Designing a nanobody against nuclear transport factor 2

The target is nuclear transport factor 2 from Agaricus bisporus: MDLAAQFTQFYYPTFAANRAGLAALYRDDSKLTWEGGQVVGQAAIVEKLTTLPFQKVEHKVLTTDMQPMENNNLIIVVTGLLVVDDSQNPLQFSQAFVLKQVEQSFYVQNDVFRLNYGS

The starting nanobody, numbered sequentially along its chain: QVQLQQSGGGLVQAGGSLRLSCAASGRNFAILGAGWFRQAPGKEREFVGGIEWFTNATTYADSVRGRFTISRDDAKATVYLQMNSLKPEDTAVYYCATAIYDYDDPSGEVKLIWGQGTQVTVSS

Modelled complex:
């Protein structure tokens, strides 16, 4: 199993089951852009994710790409389907993560999420 | 190549404590998780506990929960197993296993690397 698969197989089930559990992935310099809205820092990101307007969510990952970057950072790009509150109309999404390496560990330094409305 | 070096085993009286260490060394790698396993004579290797690196979440086998603690030191690329309230039943060779991502491997594969083992003997 590659690193991108391990990351997404941890991230998305945690998002579905307990979004507050993602807090440890983000730090003070982390940035999230959610549908064009930008927040900075662990606390603001966790607040944004936990206040999204749905009770139940599932990500069905369709594609995952990963590239190494400078300073041993990694970019991961995910496309897939988002099912909100058991809707019969899944939404297409794209999400990009930049994982920053710190002392043989990673955190999410950048996180960009977009719903793909036929664009 | 990433190598694991274990240390900290030995002989201890029942009720005592030991701390095992498992240090990773090498070039251009990251750690995604680590686990401790043990094997008593004539028995199969069994899971003792593990730590997931993304969130620092730990899990433990029922037989050691409350007595053993896993921790890490990222600067030293080292994982520890603190063993307290040791019992004769804890006597075994303890192995660490570490999930390693090698930046020089373009496949992105995460590999499980095993330490050499260290003997822990708990006398009654």
């Amino acid at each position: 199993m590659d690193l991108a698969a391990q990351f997404t197989q941890f991230y998305y089930p945690t998002f579905a089951a307990n979004r507050a559990g993602l807090a440890a992935l983000y730090r003070d310099d982390s940035k999230l852009t959610w549908e064009g809205g930008q927040v900075v820092g662990q606390a603001a990101i966790v607040e944004k994710l936990t206040t999204l307007p749905f009770q139940k969510v599932e990500h069905k990952v369709l594609t995952t790409d990963m590239q190494p970057m400078e300073n041993n950072n990694l970019i991961i790009v995910v496309t897939g389907l988002l099912v909100v509150d058991d809707s019969q109309n899944p939404l297409q999404f794209s999400q990009a993560f930049v994982l920053k390496q710190v002392e043989q560990s990673f955190y999410v330094q950048n996180d960009v999420f977009r719903l793909n409305y036929g664009s | 190549q990433v190598q694991l070096q274990q240390s900290g085993g030995g002989l201890v009286q029942a009720g005592g404590s030991l701390r095992l260490s498992c240090a990773a060394s090498g070039r251009n790698f990251a750690i995604l998780g680590a686990g401790w396993f043990r094997q008593a004579p004539g028995k199969e290797r069994e899971f003792v506990g593990g730590i997931e690196w993304f969130t620092n979440a730990t899990t433990y086998a029922d037989s050691v929960r409350g007595r053993f603690t896993i921790s890490r030191d990222d600067a030293k690329a080292t994982v520890y197993l603190q063993m307290n309230s040791l019992k004769p039943e804890d006597t075994a060779v303890y192995y660490c296993a570490t999930a390693i991502y090698d930046y020089d491997d373009p496949s992105g594969e995460v590999k499980l690397i095993w330490g050499q083992g260290t003997q822990v003997t708990v006398s009654s």

Every structure and binding verdict here comes from computation rather than experiment.

1. Binder N28 in CDR1 hydrogen-bonds to target N72, while Y103 in CDR3 bonds to that residue's backbone and lies against target N72, L74, Q101 and F106. Suppose someone swaps in N28D and Y103K. Would that be an upgrade for predicted binding? Prediction: no, a downgrade, so the starting design remains the parent. The mutant cannot be placed reliably on the target. Losing the ring's broad contact may matter, but either swap could be responsible.

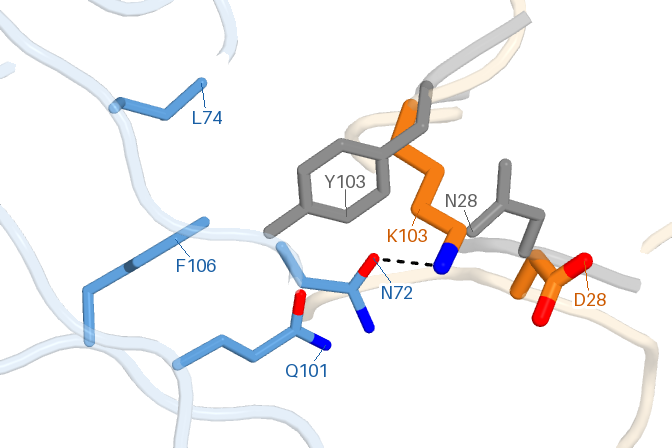
Y103K and N28D near target N72, L74, Q101 and F106, with old side chains gray, new ones orange and target residues blue. Throughout, dashed lines are the polar contacts of just the one model drawn; the description keeps to bonds found in a majority of the models.

2. In CDR3, Y101 touches target L3, M66 and L74, and V110 touches L3 and Q6 while bonding backbone to backbone with M1. Is a mutant with Y101I and V110S expected to keep, gain or lose binding? Prediction: likely to lose a great deal. The parent stays. Again no dependable pose emerges; plausibly, two smaller side chains leave too little to cover the greasy patch around target L3.

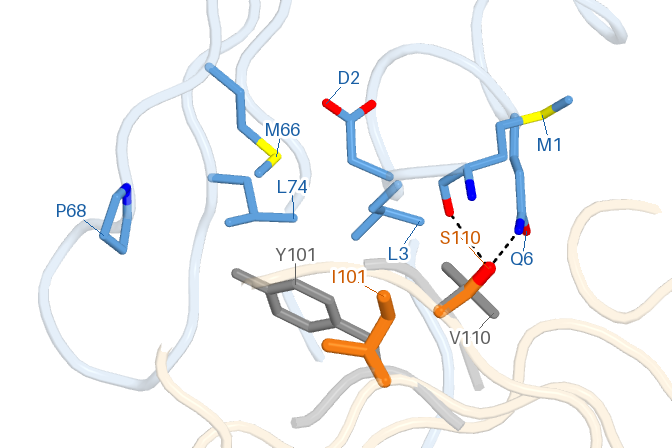
V110S and Y101I near target M1, L3, Q6, M66 and L74.

3. Return to binder Y103, spread across target N72, L74, Q101 and F106, and add CDR3's E109, which grazes target M1 and D2. Is modelled binding gained or reduced with Y103R and E109D? Prediction: gained, by a wide margin, and this becomes the parent. R103 hydrogen-bonds to the target's N72 side chain and the N72 and N73 backbone. Binder Y101 picks up target F106, though N28 loses its bond. D109 still makes little contact, so arginine's several hydrogen-bond donors are the likelier explanation, although the swaps are not separated.

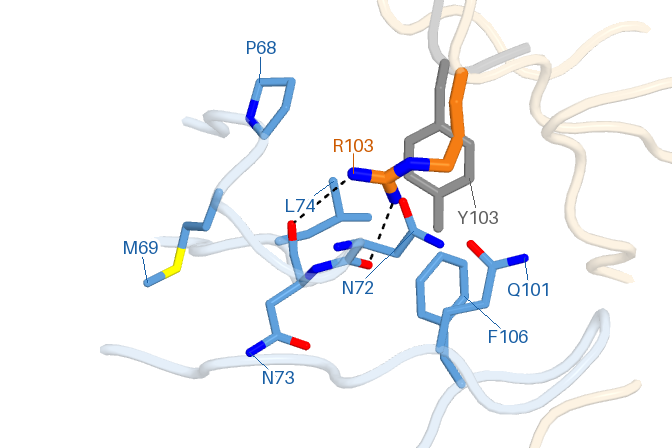
Y103R near target N72, N73, L74, Q101 and F106.

4. F54 in CDR2 nestles among target F7, F10 and L25, and V110 sits by M1, L3 and Q6. Would swapping in F54W and V110L be an upgrade in the model? Prediction: no, a downgrade, and neither is kept. Yet W54 adds target L99, F106 and a hydrogen bond to Q6, and L110 adds D2. Binder R72 does lose a bond to target S105, but the contacts offer no clear explanation.

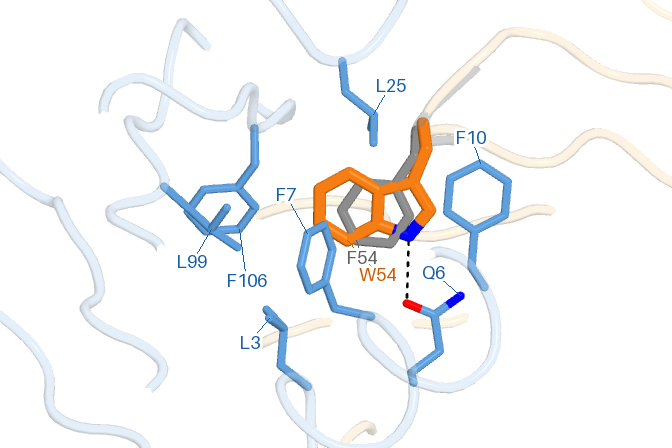
F54W near target Q6, F7, F10, L25, L99 and F106.

5. E52 in CDR2 rests against target F10, while A99 in CDR3 has no lasting contact. Should we expect E52N with A99D to keep, gain or lose binding? Prediction: likely to gain, and both swaps pass into the parent. D99 hydrogen-bonds to target Q6, and N52 only brushes F10. Binder L32 now reaches Q6 and F54 reaches F106, while V110 slips off Q6. The new bond could help, as could removing a charge from beside an aromatic ring.

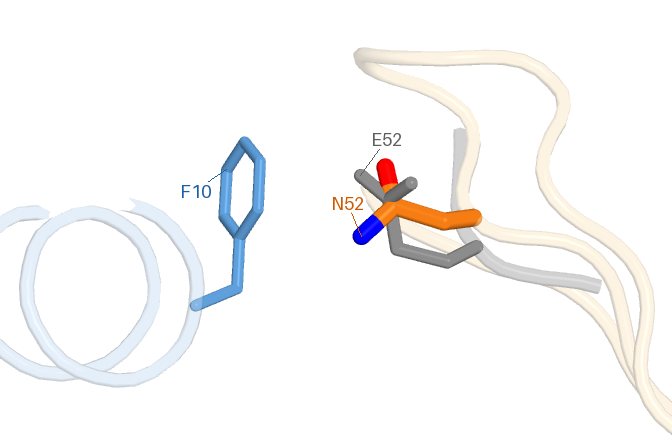
E52N beside target F10.

6. Binder Y101 now covers target L3, L74 and F106, and R103 bonds to target N72 and Q101. Is predicted binding gained or reduced with Y101Q and R103Q? Prediction: greatly reduced, so the parent stands. At binder position 101, glutamine retains only L3. At 103 it bonds to target Q101 but merely touches N72. A polar amide probably replaces the ring poorly on this hydrophobic surface, and losing arginine may add to the cost.

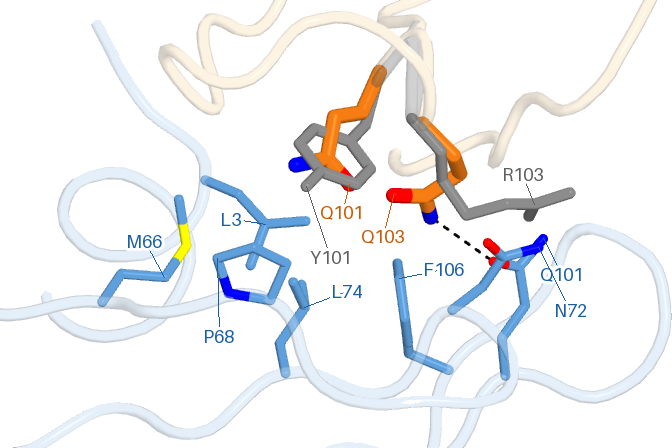
R103Q and Y101Q near target L3, N72, L74, Q101 and F106.

7. G108 and V110 in CDR3 make backbone-to-backbone hydrogen bonds with target L3 and M1, respectively. Suppose we try G108A and V110Y: an upgrade for expected binding? Prediction: no, a downgrade, and both are dropped. The two bonds disappear. A108 skims target M66, and Y110 lies against M1, D2 and Q6. Added bulk, or the loss of glycine's flexibility, may pull the loop out of register with the target's N-terminus.

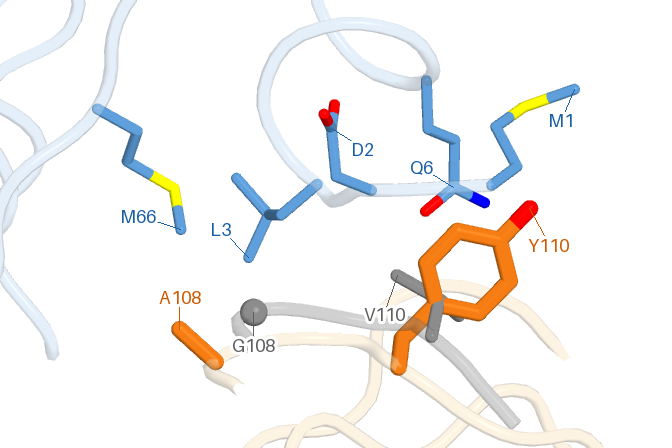
V110Y and G108A near target M1, D2, L3, Q6 and M66.

8. Binder N52 hardly reaches target F10, and D99 hydrogen-bonds to target Q6. Are the modest-looking swaps N52S and D99N expected to keep, gain or lose binding? Prediction: likely to lose it badly. The parent is unchanged. S52 is as peripheral as before, but N99 no longer holds the Q6 bond, and binder F54 loses target F106. Aspartate may be the better acceptor here, or may help shape the loop; serine's share is unknown.

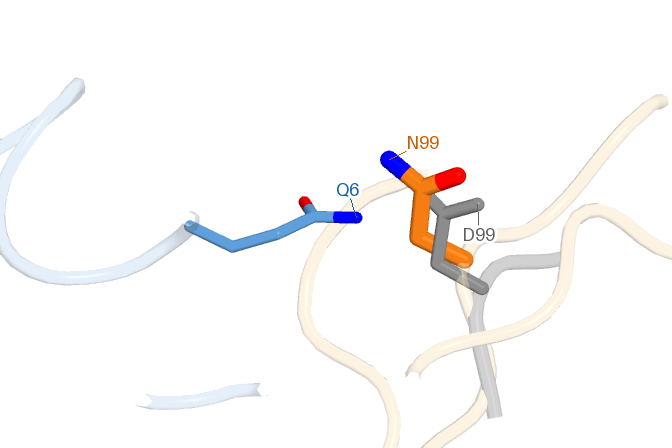
D99N beside target Q6.

9. G33 in CDR1 has no regular target contact, while F54 touches target F7, F10, L25 and F106. Is computed binding gained or reduced with G33A and F54W? Prediction: gained, making this the parent. W54 trades F10 for target L3 and L99 and hydrogen-bonds to Q6. Framework residue D74 gains a bond to the backbone of target Q104. A33 stays out of contact but may steady its loop. Since tryptophan also appears in the weaker mutant 4, its value is uncertain.

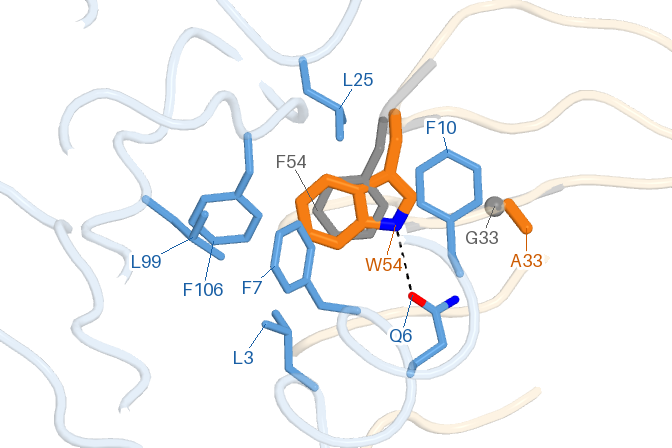
F54W and G33A, with target L3, Q6, F7, L25, L99 and F106.

10. F29 in CDR1 touches target Q104 and bonds through its backbone to target Q101; R103 bonds to target N72. Would F29Y with R103P be a predicted upgrade? Prediction: no, a downgrade, and we keep the parent. Y29 preserves the old contacts. P103 still meets N72 but has no hydrogen to donate, a likely cause of the loss. Binder D74 also lets go of target Q104 and S105.

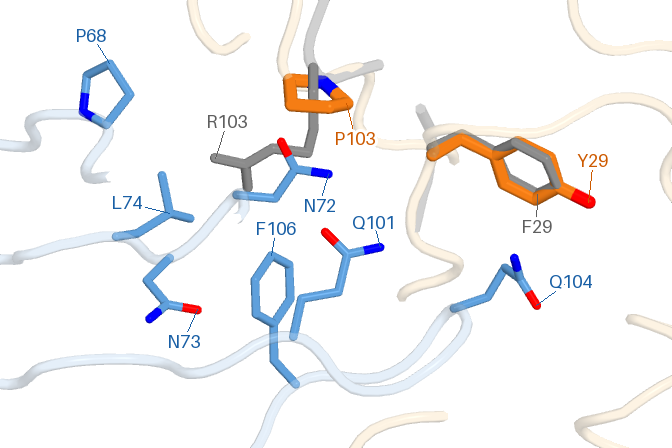
R103P and F29Y near target N72, Q101 and Q104.

11. Binder W54 contacts target L3, F7, L25, L99 and F106 and bonds to Q6, while D109 grazes M1 and D2. Is W54F with D109L expected to keep, gain or lose binding? Prediction: likely to keep it, with no reason to replace the parent. F54 holds F7, L25 and F106, and L109 remains marginal. Binder D99, whose Q6 bond has lapsed in the parent, recovers it, perhaps compensating. Either ring seems workable.

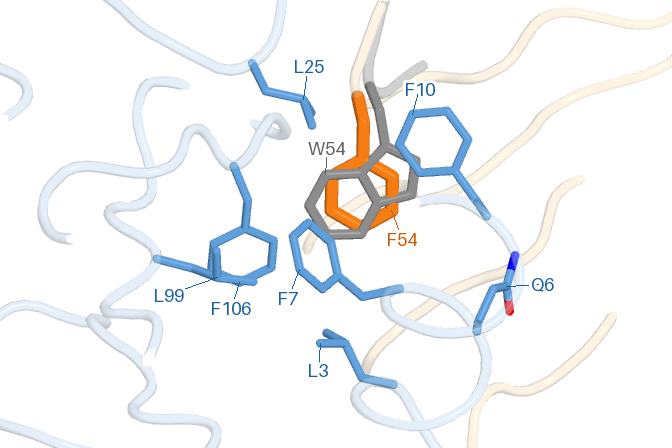
W54F near target L3, Q6, F7, L25, L99 and F106.

12. A30 in CDR1 leans on target F106, and W53 in CDR2 both touches and hydrogen-bonds to target S105. Is modelled binding gained or reduced with A30G and W53F? Prediction: sharply reduced, and the parent carries on. Both new residues make only glancing contact, and binder D74 loses target Q104 and S105. Removing alanine's methyl and tryptophan's ring NH probably loosens the grip on this stretch of the target.

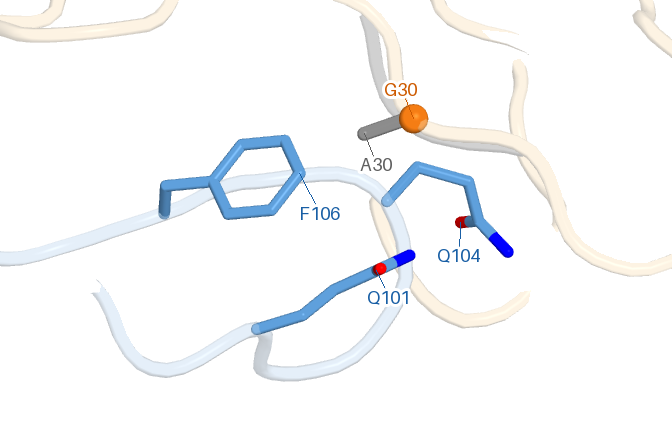
A30G near target Q101, Q104 and F106.

13. L32 in CDR1 contacts target L3, Q6 and F106, and T55 in CDR2 contacts F10 and A24. Suppose someone swaps in L32Q and T55V. Is that an upgrade in the model? Prediction: no, a downgrade; neither is retained. V55 adds target L25, but Q32 loses F106 and binder W54 loses its Q6 bond. A polar group at 32, among hydrophobic neighbours, may cost more than valine offers.

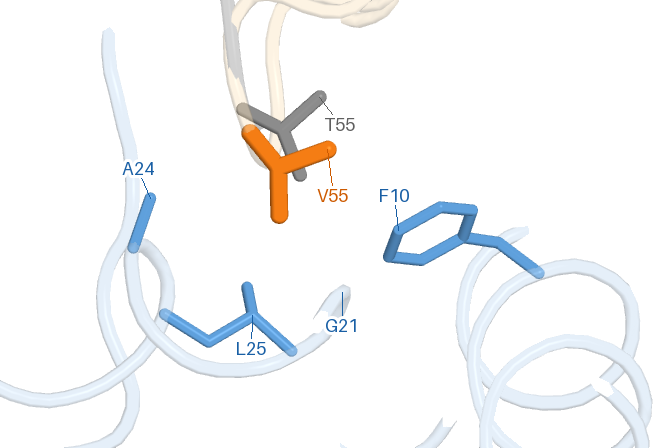
T55V near target F10, G21, A24 and L25.

14. Take binder L32 again, against target L3, Q6 and F106, together with D99, which lacks a steady contact in this parent. Do we expect L32G with D99A to keep, gain or lose binding? Prediction: likely to lose heavily, leaving the parent in place. The mutant finds no trustworthy pose. Glycine presumably leaves a gap where leucine sat, though aspartate could also have an indirect role.

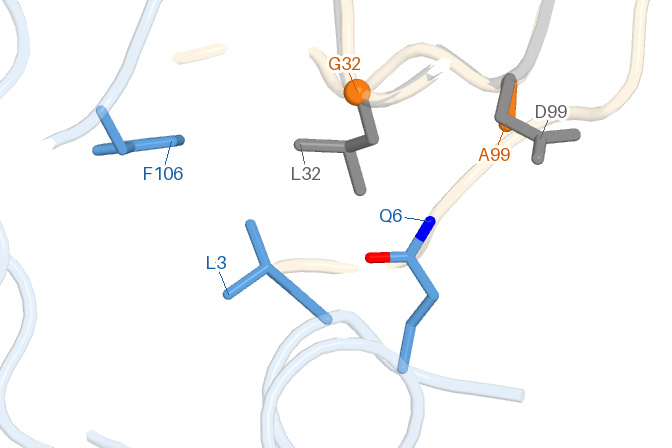
L32G and D99A, laid onto the parent's pose, with target L3, Q6 and F106.

15. Binder N52 lies at the fringe of target F10, and W53 bonds to target S105. Is predicted binding gained or reduced with N52W and W53T? Prediction: much reduced, so both are discarded. W52 does settle against F10, but T53 scarcely reaches S105, and binder I31 loses its packing against target Q104. As in mutant 12, removing W53 is a plausible cause, although bulk at 52 may also hurt.

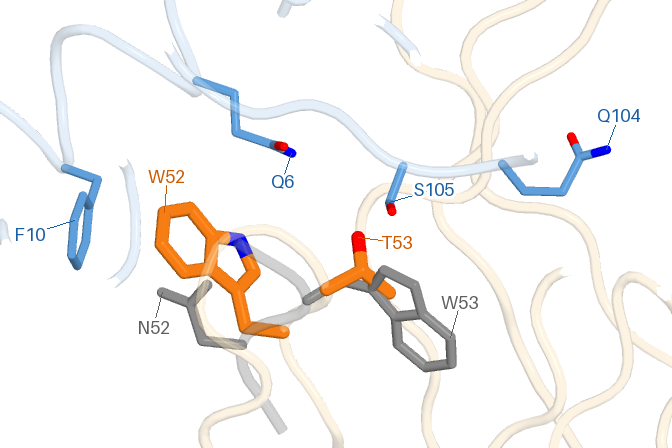
W53T and N52W near target Q6, F10, Q104 and S105.

The best design overall is mutant 9, carrying G33A, E52N, F54W, A99D, Y103R and E109D. It has a confidently modelled interface and is predicted to bind far better than the start: QVQLQQSGGGLVQAGGSLRLSCAASGRNFAILAAGWFRQAPGKEREFVGGINWWTNATTYADSVRGRFTISRDDAKATVYLQMNSLKPEDTAVYYCATDIYDRDDPSGDVKLIWGQGTQVTVSS

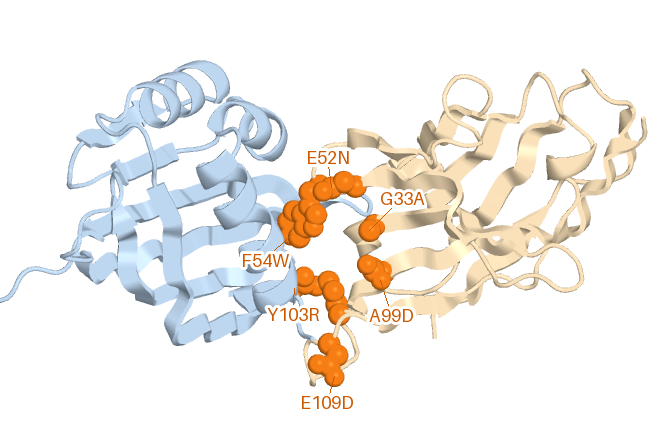
The whole final complex, with the target pale blue, the binder pale orange and side chains that differ from the start as orange spheres.

So what does this target want? With every swap tested in a pair, the lessons are inferences. The predictions favor hydrophobic cover for target L3, F7, L25, L74 and F106, supplied by binder L32, Y101 and either phenylalanine or tryptophan at 54, with A30 also against F106. Around that core they favor well-placed hydrogen bonds: binder R103 to target N72, W53 to S105, the F29 and I31 backbones to target Q101 and Q104, and the G108 and V110 backbones to L3 and M1. They also favor aspartate at binder 99, although its bond to target Q6 comes and goes, while 109 appears tolerant.

They argue against small or polar replacements at binder 32 and 101, giving up W53 or R103, and adding bulk at 108 and 110. Extra contacts alone do not guarantee better predicted binding.